Target, a RidA family protein from the Terrabacteria group: MGTRSGDYVYVAGMRGIDPATNELADGDLERVRQSFLNMQTIAESEGATLQDAVRLVVYVTDMDAHRPLVNEVQEELWDGAMYPPRSIIEVAGLNDEDIVEVEGTFYAPAEGSS

Starting nanobody, numbered sequentially along its chain: QVQLVESGGGLVQPGGSLRLSCAASGSSISTYKMGWYRQAPGEQRESVASMIPSGLIRYADSVKGRFTISRDNAKNTVALQMNSLKPEDTAVYYCHARDLRYDDRPDYWGQGTQVTVSS

The structures and binding effects here are model predictions, and experiments might show something different.

## Trial 1: position 101

What the binder edit Arg101 to Leu produced was far weaker predicted binding than the reference, meaning the best design so far, here the starting one. In CDR3, Arg101 had rested against the target's Pro68. The variant had no reliable pose, so its contacts were unknown, but this position may prefer a polar side chain.

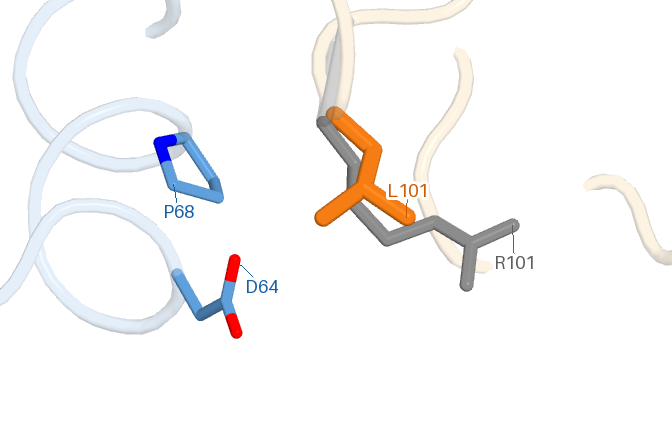
Arg101 to Leu near target Asp64 and Pro68, with the old side chain gray, the new one orange and target residues blue. Each close-up shows one of several predicted models, with close polar atoms joined by dashes; some don't hold up in repeat predictions, and the text doesn't count them.

## Trial 2: position 100

With Leu100 changed to Asn, the binder was predicted to underperform the reference badly. This CDR3 leucine had lain against the target's helical Asn71, Glu72 and Glu75, its backbone hydrogen-bonding to Asn71. No dependable pose emerged, perhaps because a polar amide could not replace that hydrocarbon surface.

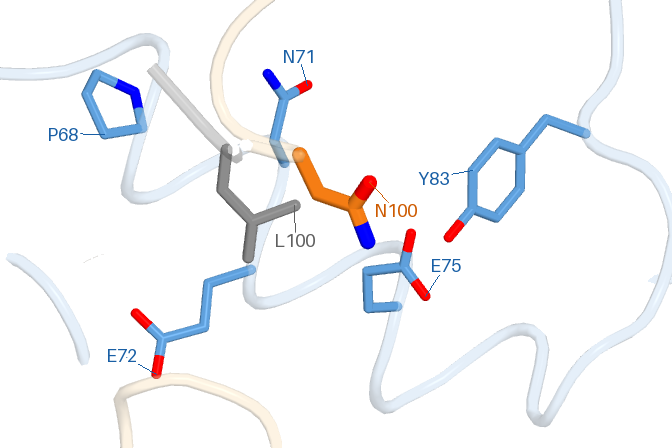
Leu100 to Asn, overlaid on the reference pose, near target Asn71, Glu72 and Glu75.

## Trial 3: position 53

With Pro53 to Arg, the modelled complex seemed much more loosely bound and had no clear arrangement. The CDR2 proline had touched the target's Glu72. Arginine offered a complementary charge, but proline also restricts the backbone, which may have mattered more.

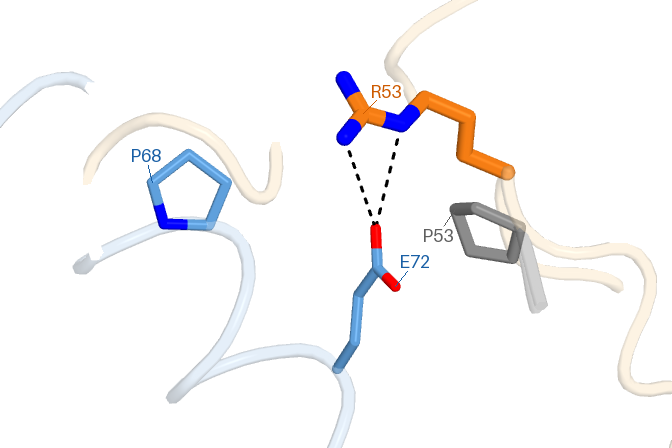
Pro53 to Arg near target Pro68 and Glu72.

## Trial 4: position 52

Engineered into the reference, Ile52 to Arg greatly loosened predicted binding. The CDR2 isoleucine had packed against the target's Glu72 and Glu75, whereas the variant could not be placed reliably. Glutamate has a hydrocarbon stem as well as a charged tip, and nonpolar contact with those stems probably suited this position better.

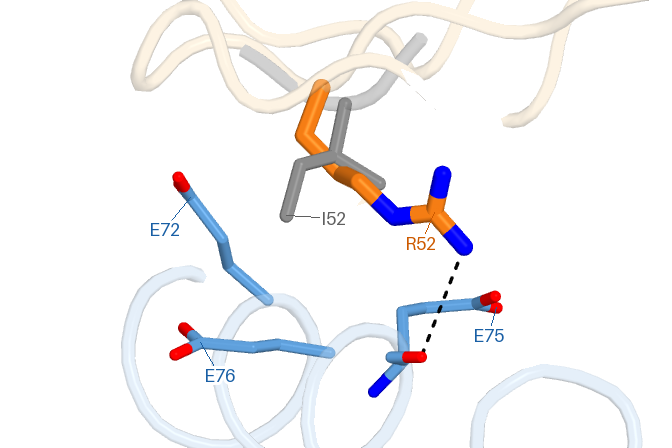
Ile52 to Arg near target Glu72, Glu75 and Glu76.

## Trial 5: positions 52, 100 and 103

With Ile52 to Ala, Leu100 to Ile and Asp103 to Glu present, the binder's predicted hold loosened sharply. Two of the edits reshaped the packing on the target helix. The third lengthened a CDR3 residue that had hydrogen-bonded to the target's Asn71 and formed a salt bridge with its Arg86. The pose was uncertain, and no single edit could be blamed.

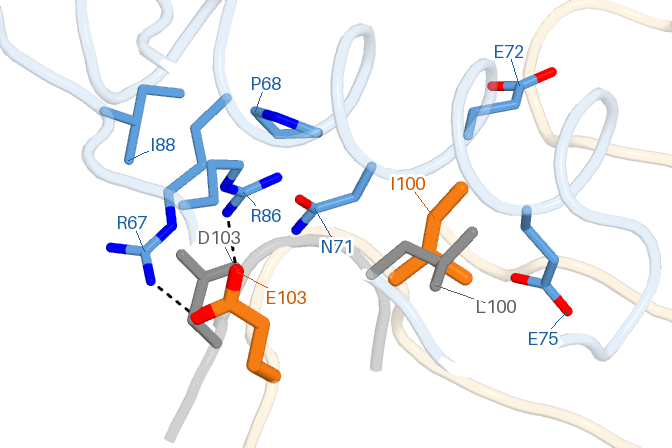
Leu100 to Ile and Asp103 to Glu near target Asn71, Glu72, Glu75 and Arg86.

## Trial 6: position 54

The Ser54 to Tyr variant looked like a far worse binder in the model, with no settled pose. Ser54, in CDR2, had hydrogen-bonded to the target's Glu72 through its backbone. Tyrosine has the same backbone groups, but its ring may have prevented so close an approach.

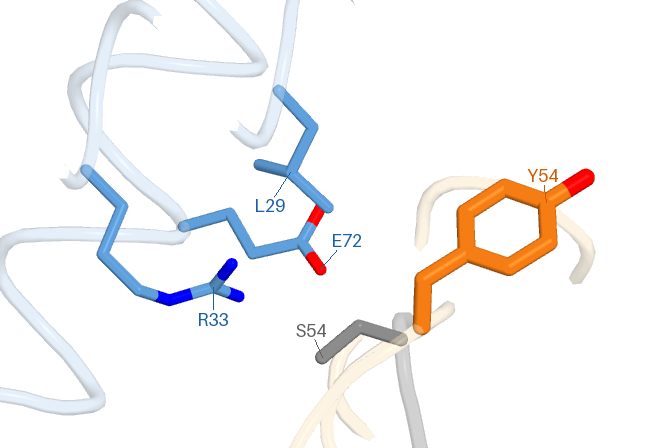
Ser54 to Tyr near target Leu29, Arg33 and Glu72.

## Trial 7: positions 52, 53 and 54

Together, Ile52 to Thr, Pro53 to Asp and Ser54 to Val produced much weaker predicted binding. All three original residues had met the target's Glu72. Aspartate might have repelled that glutamate, but without a trustworthy pose or separate variants the cause stayed open.

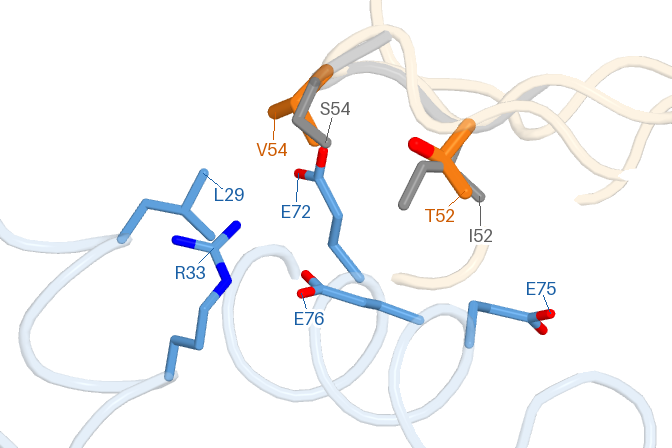
Ile52 to Thr and Ser54 to Val, overlaid on the reference pose, near target Glu72, Glu75 and Glu76.

## Trial 8: position 58

Carrying Arg58 to Ser, the binder was predicted to underperform the reference. This CDR2 arginine had hydrogen-bonded to the backbone of the target's Glu76 and formed a salt bridge with Asp79 in a target loop. Serine only grazed Asp79, and the binder's Ser54 lost its bond to Glu72. Both reach and positive charge appeared useful here.

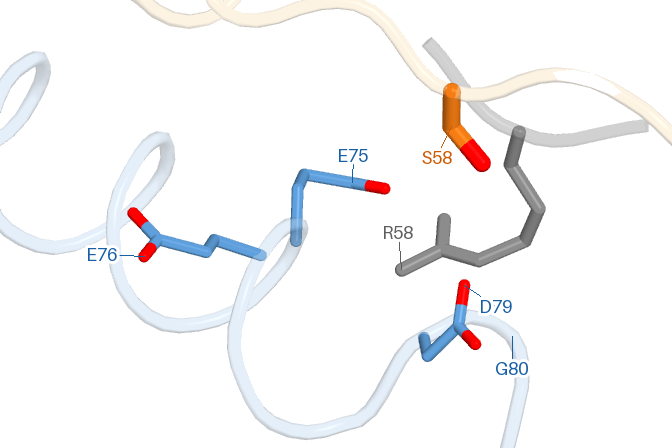
Arg58 to Ser near target Glu76 and Asp79.

## Trial 9: positions 53, 100 and 103

With Pro53 to Gly, Leu100 to Tyr and Asp103 to Asn, the modelled complex seemed far more loosely bound. The edits freed the CDR2 backbone, added bulk against the target helix and removed the charge paired with the target's Arg86. No credible pose remained to separate their effects.

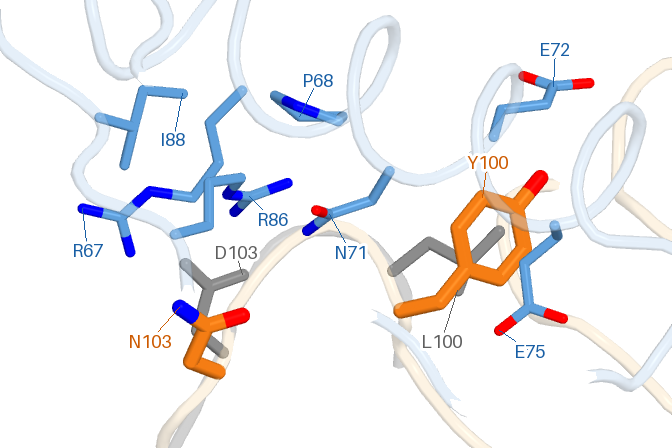
Leu100 to Tyr and Asp103 to Asn, overlaid on the reference pose, near target Asn71, Glu75 and Arg86.

## Trial 10: position 102

Introduced into the reference, Tyr102 to Trp tightened predicted binding, and this variant became the reference. The CDR3 tyrosine had only brushed the target's Arg67 and Asn71, whereas tryptophan hydrogen-bonded to Asn71 through its backbone. The binder's Asp103 lost its own bond to Asn71, while its Arg105 settled against Asn71 and Tyr83, despite the like charge of the target's Arg86 nearby. The larger ring may have helped by repositioning the loop.

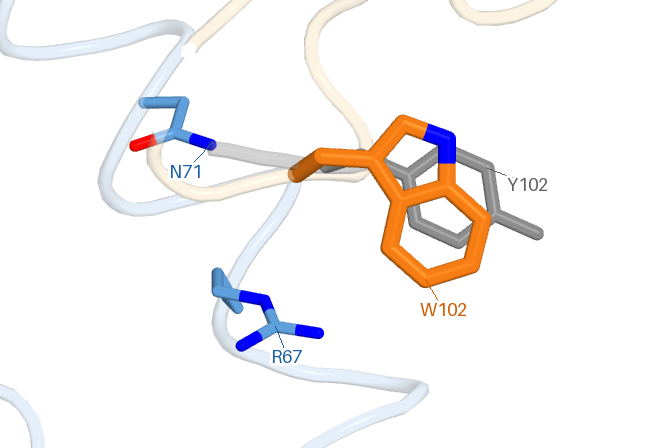
Tyr102 to Trp near target Arg67 and Asn71.

## Trial 11: position 105

With Arg105 to His in place, the predicted hold on the target loosened greatly, leaving the pose unresolved. Histidine, shorter and mostly neutral, may have been unable to reproduce this CDR3 arginine's contacts with the target's Asn71 and Tyr83.

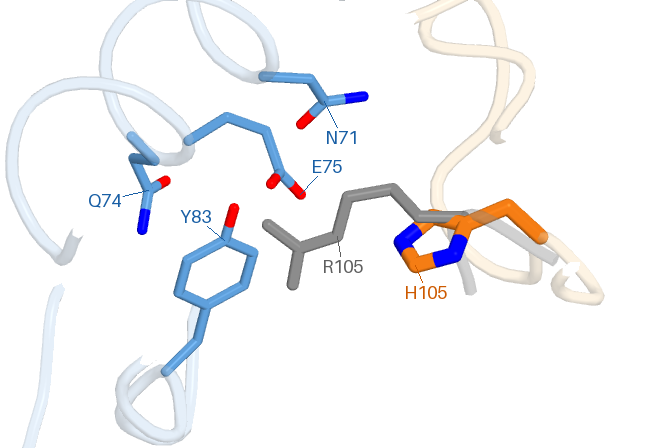
Arg105 to His near target Asn71, Glu75 and Tyr83.

## Trial 12: position 105

The Arg105 to Phe variant looked like a worse binder than the reference in the model. Phenylalanine kept the packing on the target's Asn71 and Tyr83 and removed the like charge near Arg86, although the binder's Leu100 lost its packing on Asn71. Arginine apparently supplied more than surface, possibly attraction to the acidic helix.

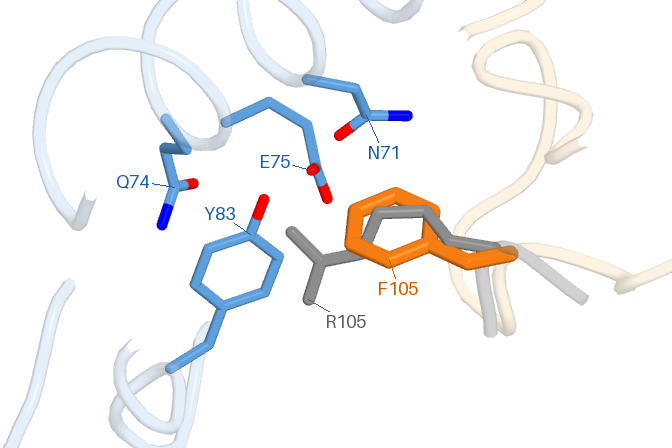
Arg105 to Phe near target Asn71, Glu75 and Tyr83.

## Trial 13: position 53

What Pro53 to His produced was much weaker predicted binding. Proline's contact with the target's Glu72 gave way to an indeterminate pose, again suggesting that its compact, rigid ring helped shape CDR2.

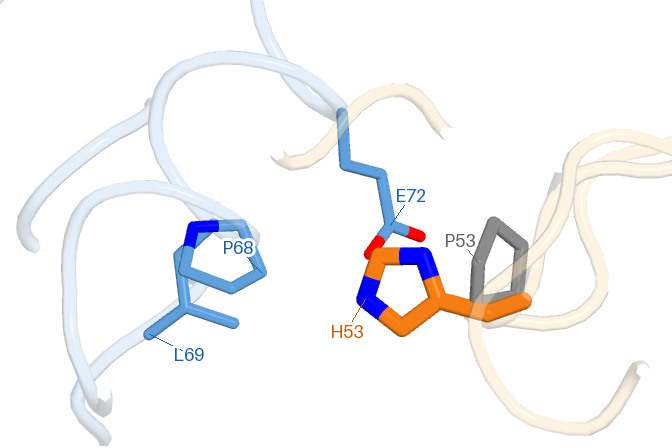
Pro53 to His, overlaid on the reference pose, near target Pro68, Leu69 and Glu72.

## Trial 14: positions 33, 102 and 105

With Lys33 to Ala, Trp102 to His and Arg105 to Leu, the binder was predicted to fall far short of the reference. Lys33, in CDR1, had formed a salt bridge with the target's Glu75, and the other two residues had met Asn71. Losing two positive charges beside an acidic surface was a plausible cause, though no edit was isolated and no firm pose was found.

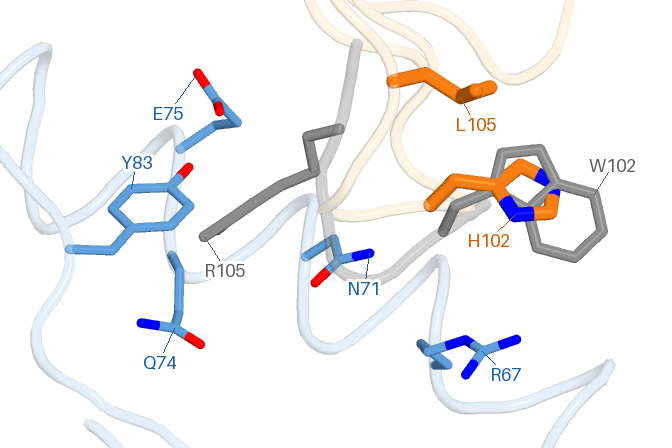
Arg105 to Leu and Trp102 to His, overlaid on the reference pose, near target Asn71, Glu75 and Tyr83.

## Trial 15: positions 52, 56 and 101

With Ile52 to Phe, Leu56 to Met and Arg101 to Ser, the modelled complex seemed more tightly bound, and all three edits entered the reference. Ile52 had by then touched only the target's Glu72, while phenylalanine spanned Glu72, Glu75 and Glu76. Met56, in CDR2, kept leucine's contact with Glu76. Ser101 gave up packing on Pro68 but retained a backbone hydrogen bond to the target's Arg67.

The binder's Arg58 also shifted its packing from Asp79 to Glu76, and its Arg98 gained packing on Glu75. Broader coverage of the helix could explain the gain, but the credit belonged to the set.

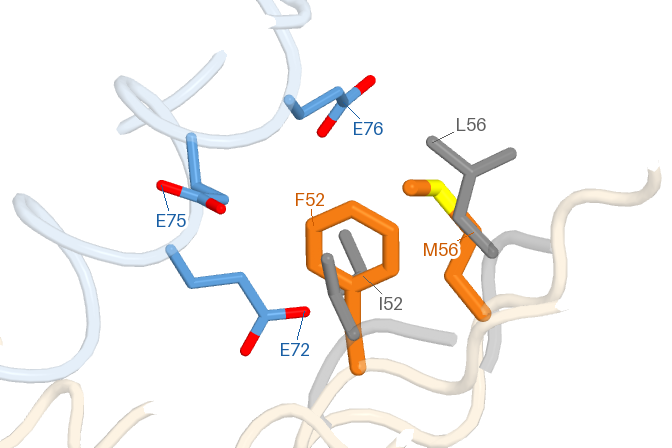
Ile52 to Phe and Leu56 to Met near target Glu72, Glu75 and Glu76.

## Trial 16: positions 33, 52 and 53

Built into the reference together, Lys33 to Leu, Phe52 to Ile and Pro53 to Val severely loosened predicted binding. They removed a salt bridge to the target's Glu75, the aromatic cover over the glutamates and the proline beside Glu72. With the pose in doubt, their shares of the loss were unknown.

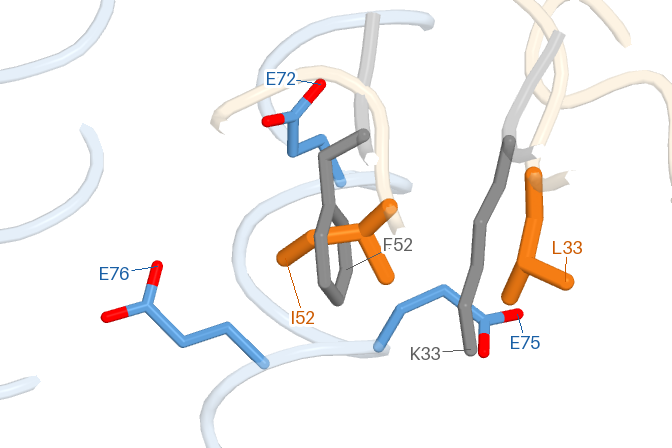
Phe52 to Ile and Lys33 to Leu near target Glu72, Glu75 and Glu76.

## Trial 17: positions 53, 56 and 101

Given Pro53 to Arg, Met56 to Leu and Ser101 to Asn, the binder's predicted hold loosened, so the reference stood. Arg53 replaced packing on the target's Glu72 with a backbone hydrogen bond, Leu56 still met Glu76, and Asn101 still bonded to Arg67. These contacts did not explain the decline, although it agreed with the earlier proline replacements.

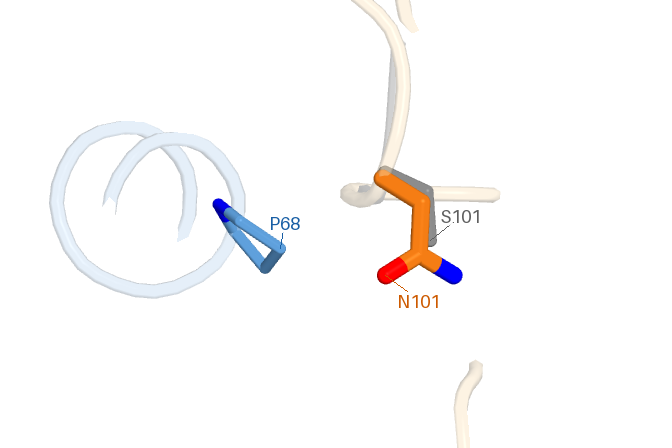
Ser101 to Asn near target Pro68.

## Trial 18: position 103

The Asp103 to Tyr variant looked like a better binder in the model and became the reference. Aspartate had formed salt bridges with the target's Arg67 and Arg86. Tyrosine instead lay against Tyr83 and Arg86 and hydrogen-bonded to Gln74 and the backbone of Pro84. The binder's Arg105 gained a salt bridge with Glu75 and a hydrogen bond to the backbone of Ala81.

These gains apparently outweighed the lost salt bridges, along with the packing lost by the binder's Pro53 and Leu100 on Glu72 and by its Arg98 on Glu75.

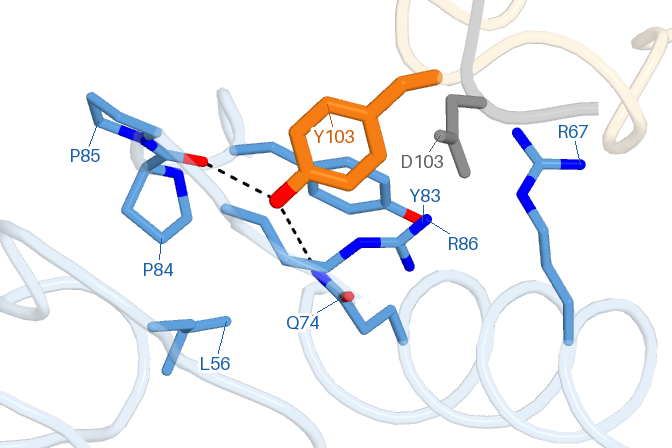
Asp103 to Tyr near target Arg67, Gln74, Tyr83, Pro84 and Arg86.

## What the target wanted

The best design carried Phe52, Met56, Ser101, Trp102 and Tyr103. It was predicted to bind far better than the start, with a confidently modelled interface.

Final sequence: QVQLVESGGGLVQPGGSLRLSCAASGSSISTYKMGWYRQAPGEQRESVASMFPSGMIRYADSVKGRFTISRDNAKNTVALQMNSLKPEDTAVYYCHARDLSWYDRPDYWGQGTQVTVSS

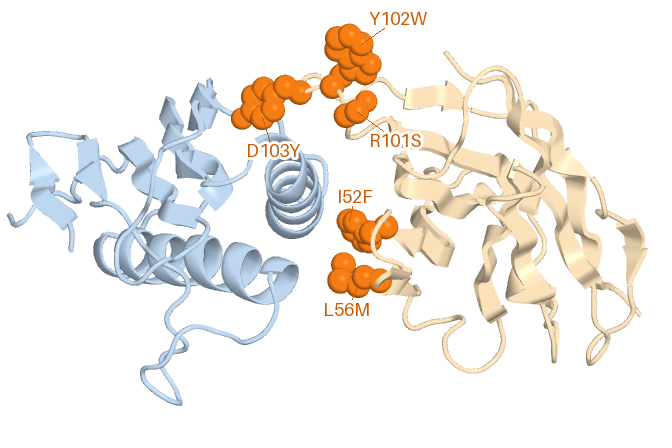
The final complex, with the target pale blue, the binder pale orange and side chains that differ from the start as orange spheres.

The predictions favored a binder that met the target's acidic helix with both charge and packing. The binder's Lys33, Arg98 and Arg105 surrounded Glu75, and Arg58 paired with Asp79, although Arg98 was never varied and Lys33 only in combinations. Nonpolar Phe52, Met56 and Leu100 covered the glutamates, with rigid Pro53 and small Ser54 preferred near Glu72.

In CDR3, the predictions favored tryptophan at 102 and tyrosine at 103, the latter reaching the target's Gln74, Tyr83, Pro84 and Arg86. Position 101 accepted polar serine. They argued against leucine at 101, arginine at 52, asparagine at 100, bulk at 54, replacing Pro53, and giving up the arginines at 58 and 105.